Antibody Fv variants against an eL8/eL30/eS12/Gadd45 domain protein

The target was the ribosomal protein eL8/eL30/eS12/Gadd45 domain-containing protein from Nitrososphaerota: MAKLLEKTLKDAIKENNHVIGTKQVMSSIKSSKLVIISKSIPSSTIQQIEDNTKKENIPLLHFEGTSIMLGKLCGLQFRVSTISLKSLSNTNIQAILKESETK

The starting Fv was: VH: QVQLVQSGAEVKKPGSSVKVSCKASGGTFTNFDIHWVRQAPGQGLEWIGRISGYSGSINYNQKFKGRATITADKSTSTAYMELSSLRSEDTAVYYCARELYNLLGNLDYWGQGTLVTVSS VL: QIQLTQSPSSLSASVGDRVTITCSASSSVSGSYWYQQKPGKAPKAWIYYTDLLQSGVPSRFSGSGSGTDYTLTISSLQPEDFATYYCQQLSGLSVTFGGGTKVEIK

This is the structural model for those sequences.
């Protein structure tokens, strides 16, 4: 169940508090509060994202779905492989991570 | 609830190796990083390294690079730490600890610890 | 890799005392993490992201700080708070723990 994640993603996109795309997220990672990646990206790319998010102390959520599913969750008409959220409280981040744990 | 259960105490001779296991239950192993931390008698905590349950990505404390080997078996939800070329100063309690979603520093569940004694 | 200086290394205090433990990093970090450990037991997560209490941690505990300097404070020490407290910091992909602060009953 990803109700909080869906709301957070849609709100961030509405408010333009996001970055979409693996290259764009990686180049702006220091401004990120949470990075979400889909299962559809190559394993070497996943390792790069994990390393970069760890270096910058940015939480990383492995979304349990395809880039098509993540795009739909964002309310977008295209697939999303990687998205970062730029403005999010630590309390909200922990709530999102807890929601994904109960799946 | 997440639980981390470690293998039992070991007594080893100098120059040998030890392999400690850490079985996770009550969660989705691929959402965890597993960290290894040791504590010598009367001493503080020392980080050895970690492994991603998702990608298998590994990072070591430079002090242990070349001696420590961290692995994981996703099918059994078990992480392993092997330390080679043991010396008496490697005598310590070895802990595994979970980090949820690659968020360093939030080591929210710890194993019970495994005492490794290195003596001749 | 960063160096952490945790102060004091030990202290004696009475029930009801206010206790402050400091953790100083050799370079700026984005937050601090704290663990409580009692003799013969594994460490327990206590404070994360500088000032957020782990579930079940009493409200007499607080964390604060920024940059290189972080603190753990116990507003009114209770008998169950006698333990060793460790700070923890991140530097790139590395994890570093402070040397610990042993809090003893006076």

All structures here were computed rather than measured, so every effect on binding is a prediction.

Round 1 tried H:R50->K in CDR-H2, for a predicted loss (H: and L: mark the heavy and light chains, target residues have no prefix, and each chain is numbered sequentially). The arginine had rested against K54 despite their shared positive charge. The lysine variant could not be placed reliably on the target, leaving the cause unclear. The starting design remained the template, the best so far and the base for the next mutation.

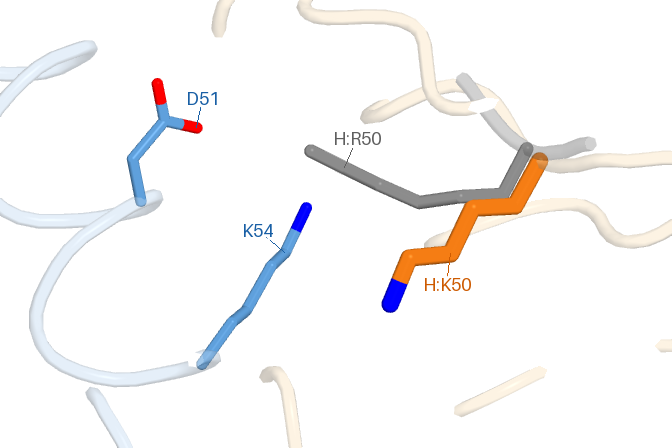
H:R50->K is shown with the old side chain in gray, the new one in orange and target residues D51 and K54 in blue. The close-ups each come from a single predicted structure, whose polar contacts are dashed; the text follows the consensus of the predictions, so the two can differ.

In round 2, H:N102->W in CDR-H3 scored about level with the template and was not kept. Asparagine had hydrogen-bonded to K54 and the backbone of E50. Tryptophan lay against L97 and E101 instead, while L:Y48 lost its packing against Q94. The new nonpolar contact may have only offset what was given up.

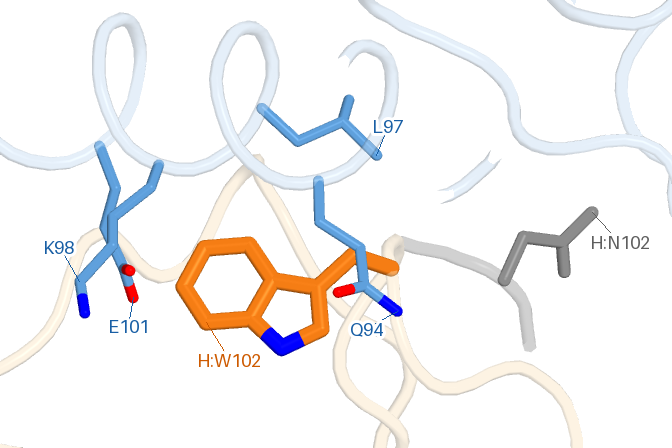
H:N102->W appears near Q94, L97 and E101, with the old binder overlaid on the new pose.

Round 3, H:N102->L, brought a large predicted gain. Leucine traded the same hydrogen bonds for a hydrophobic patch formed by strand residue L61 and helix residues I93 and L97. Its neighbors gained contacts too, H:L100 with L97 and H:Y101 with L60, although L:Y48 again stopped packing against Q94. Covering this patch with an aliphatic side chain probably seated the loop better. This variant became the template.

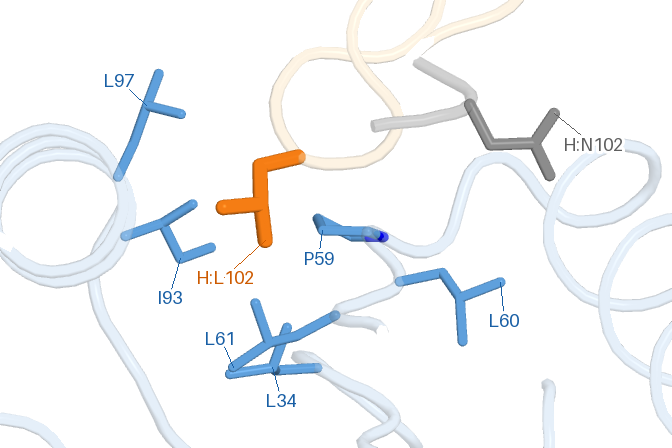
H:N102->L appears among L61, I93 and L97, with the old binder overlaid on the new pose.

The calculation strongly disfavored H:L102->G in round 4. Lacking a side chain, glycine only grazed P59, L60 and L97. H:L100 shifted from L97 to E101, and H:Y101 lost a backbone hydrogen bond to L60. The leucine, which stayed, thus seemed both to fill the patch and to hold its neighbors in place.

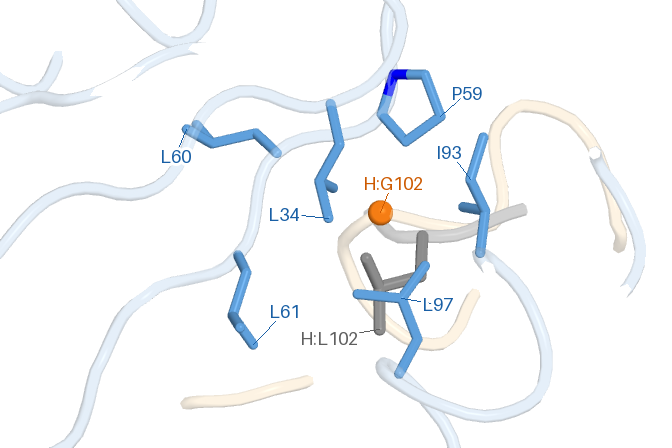
H:L102->G is shown with P59, L60, L61, I93 and L97.

In round 5, H:R50->Q was predicted to diminish binding. Glutamine replaced the close approach of two positive charges with a hydrogen bond to K54, but the salt bridge from H:E99 to K54 disappeared. Since lysine had also fared worse, arginine's shape may have helped organize this site in a way that charge alone could not.

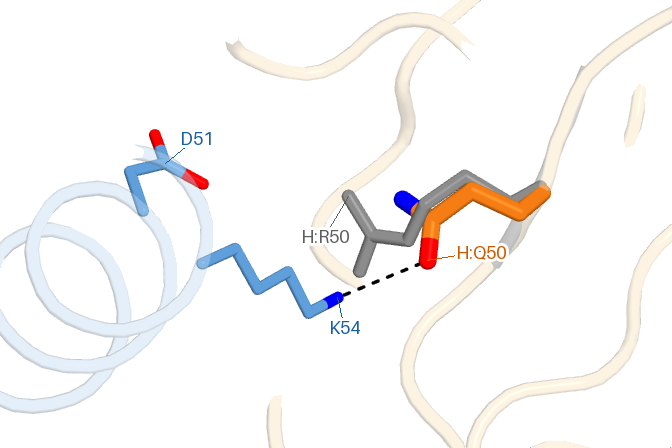
H:R50->Q is shown beside D51 and K54.

Round 6 made L:G92->A in CDR-L3, which scored below the template. Both residues only brushed K54 and K55, so the contacts did not explain the loss. The loop may have needed a backbone shape that glycine adopts more easily.

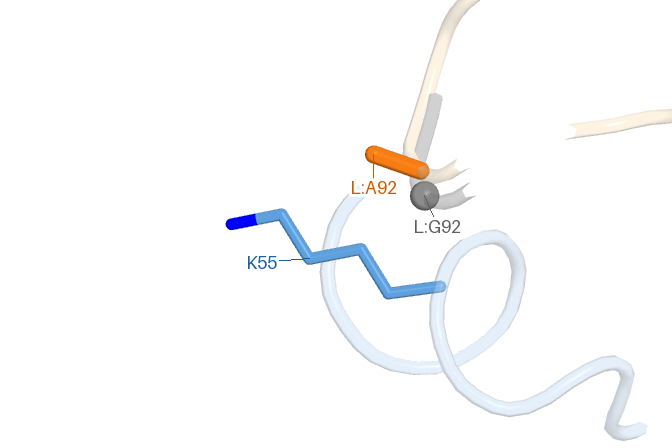
L:G92->A is shown near K55.

H:Y101->H, the CDR-H3 mutation of round 7, was expected to enhance affinity. Like tyrosine, histidine made a backbone-to-backbone hydrogen bond with L60 and lay against L60 and H62 on the target's strand. It also hydrogen-bonded to H62, and H:L102 gained contact with L60. The smaller ring, whose nitrogens can donate or accept hydrogen bonds, apparently suited this partly polar spot. The mutation joined the template.

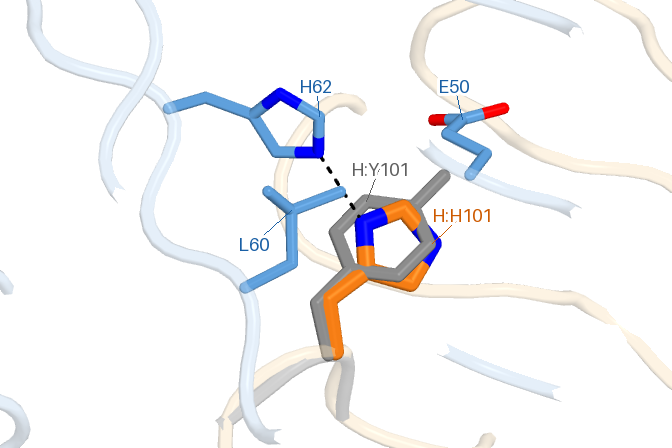
H:Y101->H is shown with E50, L60 and H62.

Round 8 tested H:T28->R in CDR-H1, with essentially no predicted change. Threonine had made no lasting contact, whereas arginine reached E64, though without forming a salt bridge. Such a peripheral contact was probably worth little, and threonine stayed.

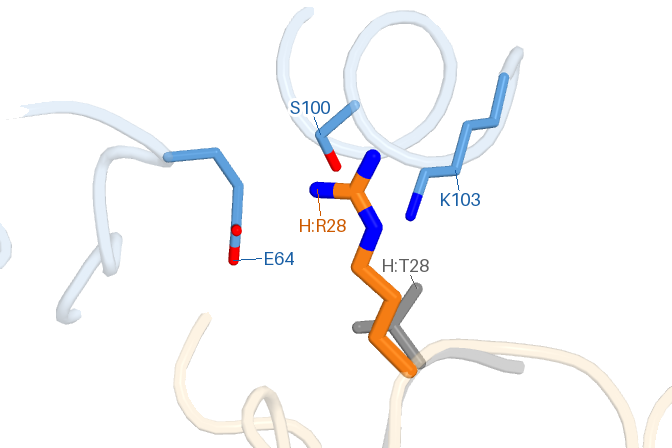
H:T28->R is shown with E64, S100 and K103.

In round 9, H:L102->F gave a predicted loss. Phenylalanine kept L61, I93 and L97 and also reached L34, P59 and I96. However, neither it nor H:H101 packed against L60 any longer, and H:L100 lost L97. The bulky ring seemed to touch more of the patch at the expense of the surrounding loop's fit.

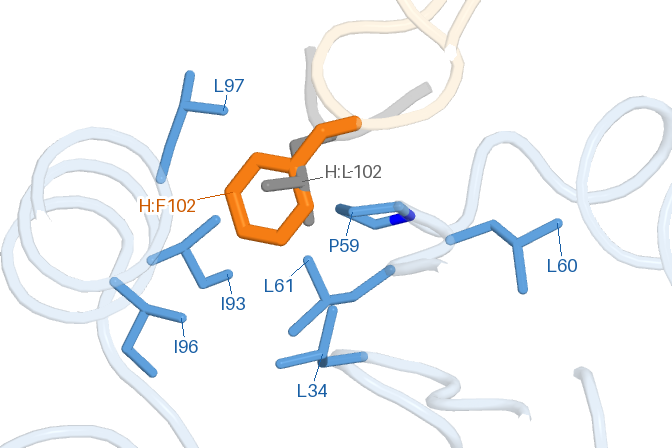
H:L102->F is shown amid L34, P59, L60, L61, I93, I96 and L97.

Round 10, L:S30->N in CDR-L1, was neutral in the calculation and was not carried forward. Either small polar side chain merely skimmed N57, which suggested that little depended on this contact.

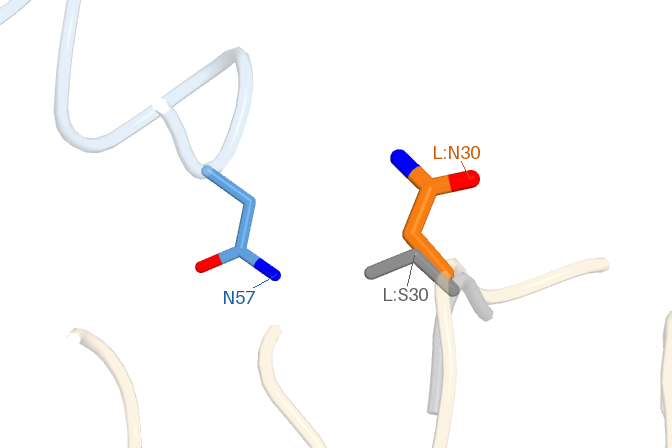
L:S30->N is shown next to N57.

The framework mutation L:Y48->N in round 11 was expected to reduce affinity. In this template the tyrosine hydrogen-bonded to Q94 on the target's helix, while asparagine made no persistent contact. Asparagine can form hydrogen bonds too, but it was probably too short to span the gap.

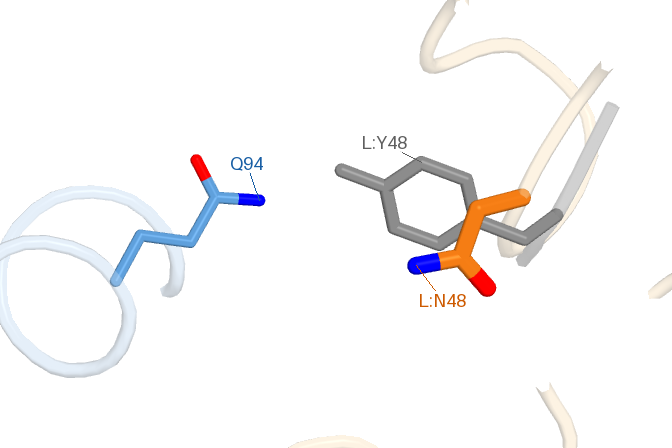
L:Y48->N is shown with Q94.

Round 12 introduced H:R98->H at the base of CDR-H3 and was disfavored by the calculation. Arginine had formed a salt bridge with E101 in the starting design but by now touched it only lightly, and histidine lost even that. Weaker charge attraction or altered support for the loop could have been responsible, though so faint a contact could not settle it.

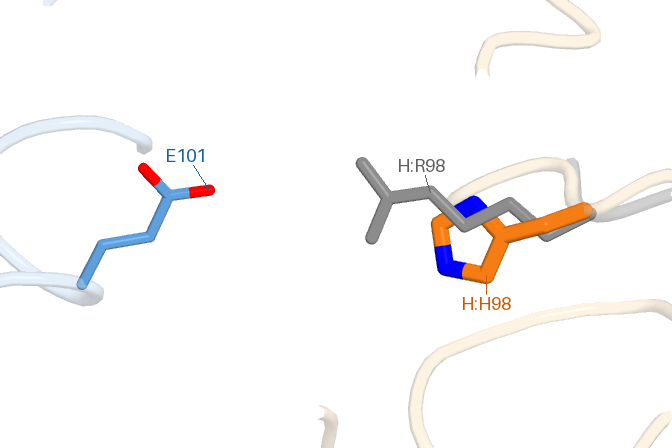
H:R98->H is shown near E101.

In round 13, H:L104->P in CDR-H3 was predicted to boost binding. Proline preserved leucine's contacts with the target loop at N57 and I58 and added P59. The light chain also gained a hydrogen bond from L:Y33 to N57 and packing between L:L52 and N90. Proline's compact ring restricts the backbone and may have steadied a conformation that let both chains sit closer. It was carried into the template.

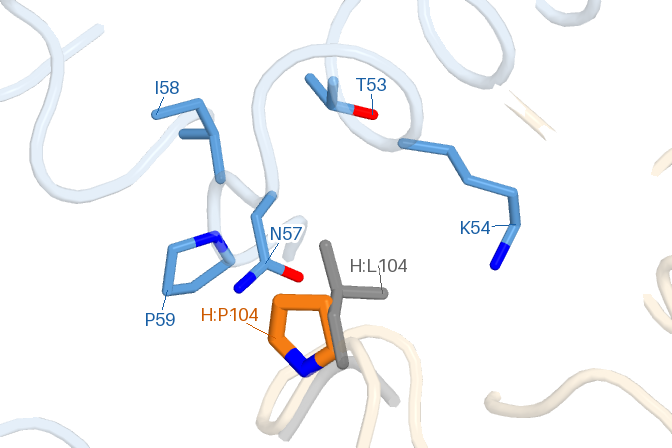
H:L104->P is shown alongside N57, I58 and P59.

Round 14 tried H:Y54->L in CDR-H2, which scored about the same as the template. Leucine covered I46 and H62 as tyrosine had. H:S55 gained contact with Q47, but H:H101 lost its hold on H62, and H:D33 came near the similarly charged E50. These shifts appeared to balance out, and tyrosine was retained.

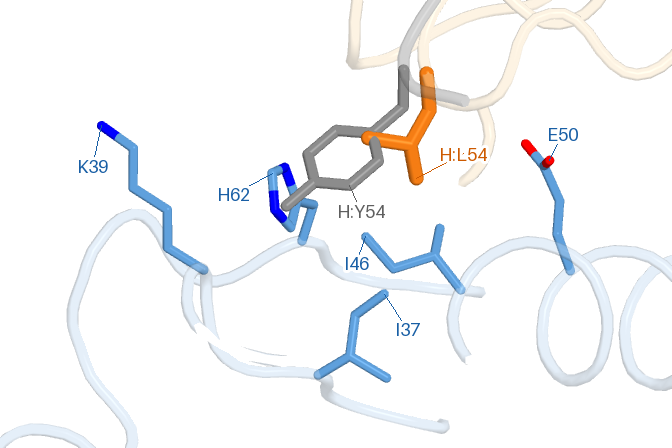
H:Y54->L is shown with I46, E50 and H62.

H:P104->M in round 15 produced a large predicted loss. Methionine kept N57 but left I58 and P59 for T53 and K54, and a new hydrogen bond from L:S30 to N57 did not compensate. Proline and leucine had both touched I58, so the long, flexible methionine probably gave up a useful seat as well as proline's rigidity.

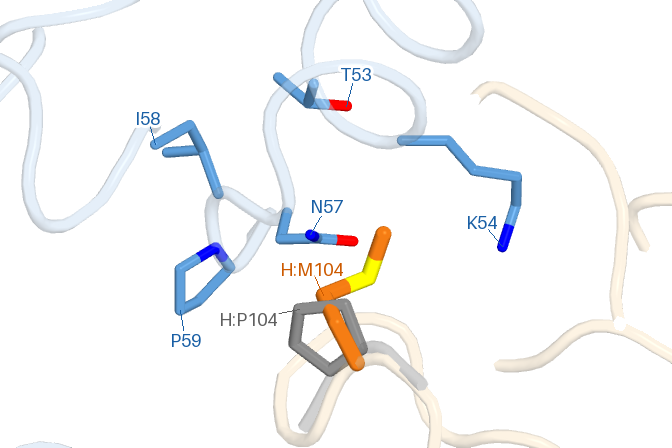
H:P104->M is shown with T53, K54, N57, I58 and P59.

In round 16, H:L102->I left predicted binding about unchanged. Leucine in this template touched L60, L61 and L97. Isoleucine nestled against L34, L61, I93 and L97 and made a backbone hydrogen bond with L60. The patch seemed to accept either branching pattern at this size, and leucine remained.

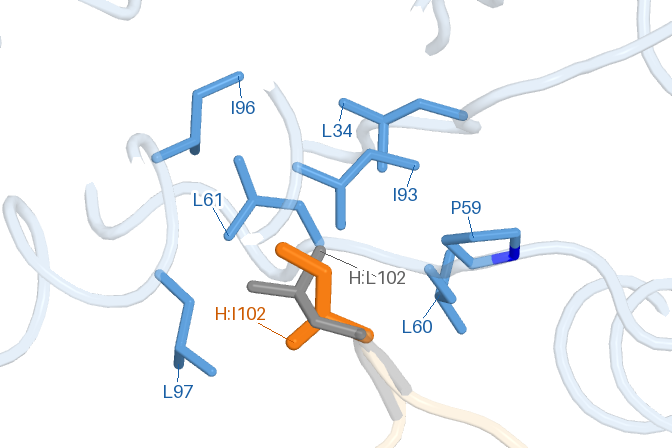
H:L102->I is shown among L34, L60, L61, I93 and L97.

Round 17, H:T30->S in CDR-H1, scored on a par with the template and was not adopted. Threonine had only glancing contact with H62, and serine with H62 and E64, so the missing methyl group apparently mattered little.

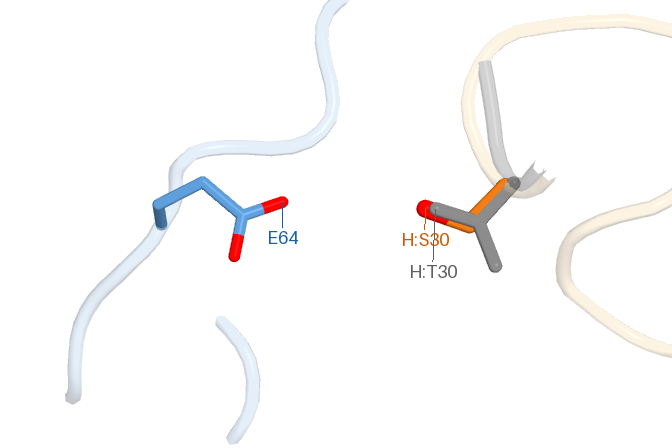
H:T30->S is shown near E64.

The best design overall came from round 13, combined H:N102->L, H:Y101->H and H:L104->P, and scored far above the start with a confidently modeled interface: VH: QVQLVQSGAEVKKPGSSVKVSCKASGGTFTNFDIHWVRQAPGQGLEWIGRISGYSGSINYNQKFKGRATITADKSTSTAYMELSSLRSEDTAVYYCARELHLLPGNLDYWGQGTLVTVSS VL: QIQLTQSPSSLSASVGDRVTITCSASSSVSGSYWYQQKPGKAPKAWIYYTDLLQSGVPSRFSGSGSGTDYTLTISSLQPEDFATYYCQQLSGLSVTFGGGTKVEIK

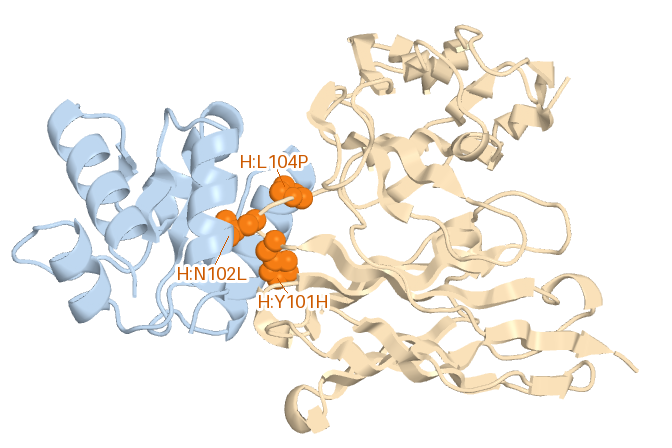
The whole final complex is shown with the target in pale blue, the binder in pale orange and the side chains that differ from the start as orange spheres.

Against this target, the predictions favored above all a CDR-H3 fitted to the hydrophobic surface around L61 and L97. That meant a medium-sized aliphatic residue, leucine or isoleucine, at H:102, with H:L100 and H:L103 also covering L97. They preferred histidine at H:101, pairing with the L60 backbone and hydrogen-bonding to H62, and proline at H:104, against N57 through P59.

Around that core, the best model held K54 with salt bridges from H:D33 and H:E99, bonded E50 through H:S52 and H:S55, and laid L:L93 against D51, K54 and K55, although none of those binder positions was varied. The calculation favored keeping H:R50, H:R98, L:G92 and the long reach of L:Y48 to Q94. It accepted tyrosine or leucine at H:54 and was indifferent to the peripheral mutations at H:28, H:30 and L:30. The choices it argued against were glycine, asparagine or a bulky aromatic at H:102, methionine at H:104, and local gains that cost the K54 salt bridge or the loop's fit against L60.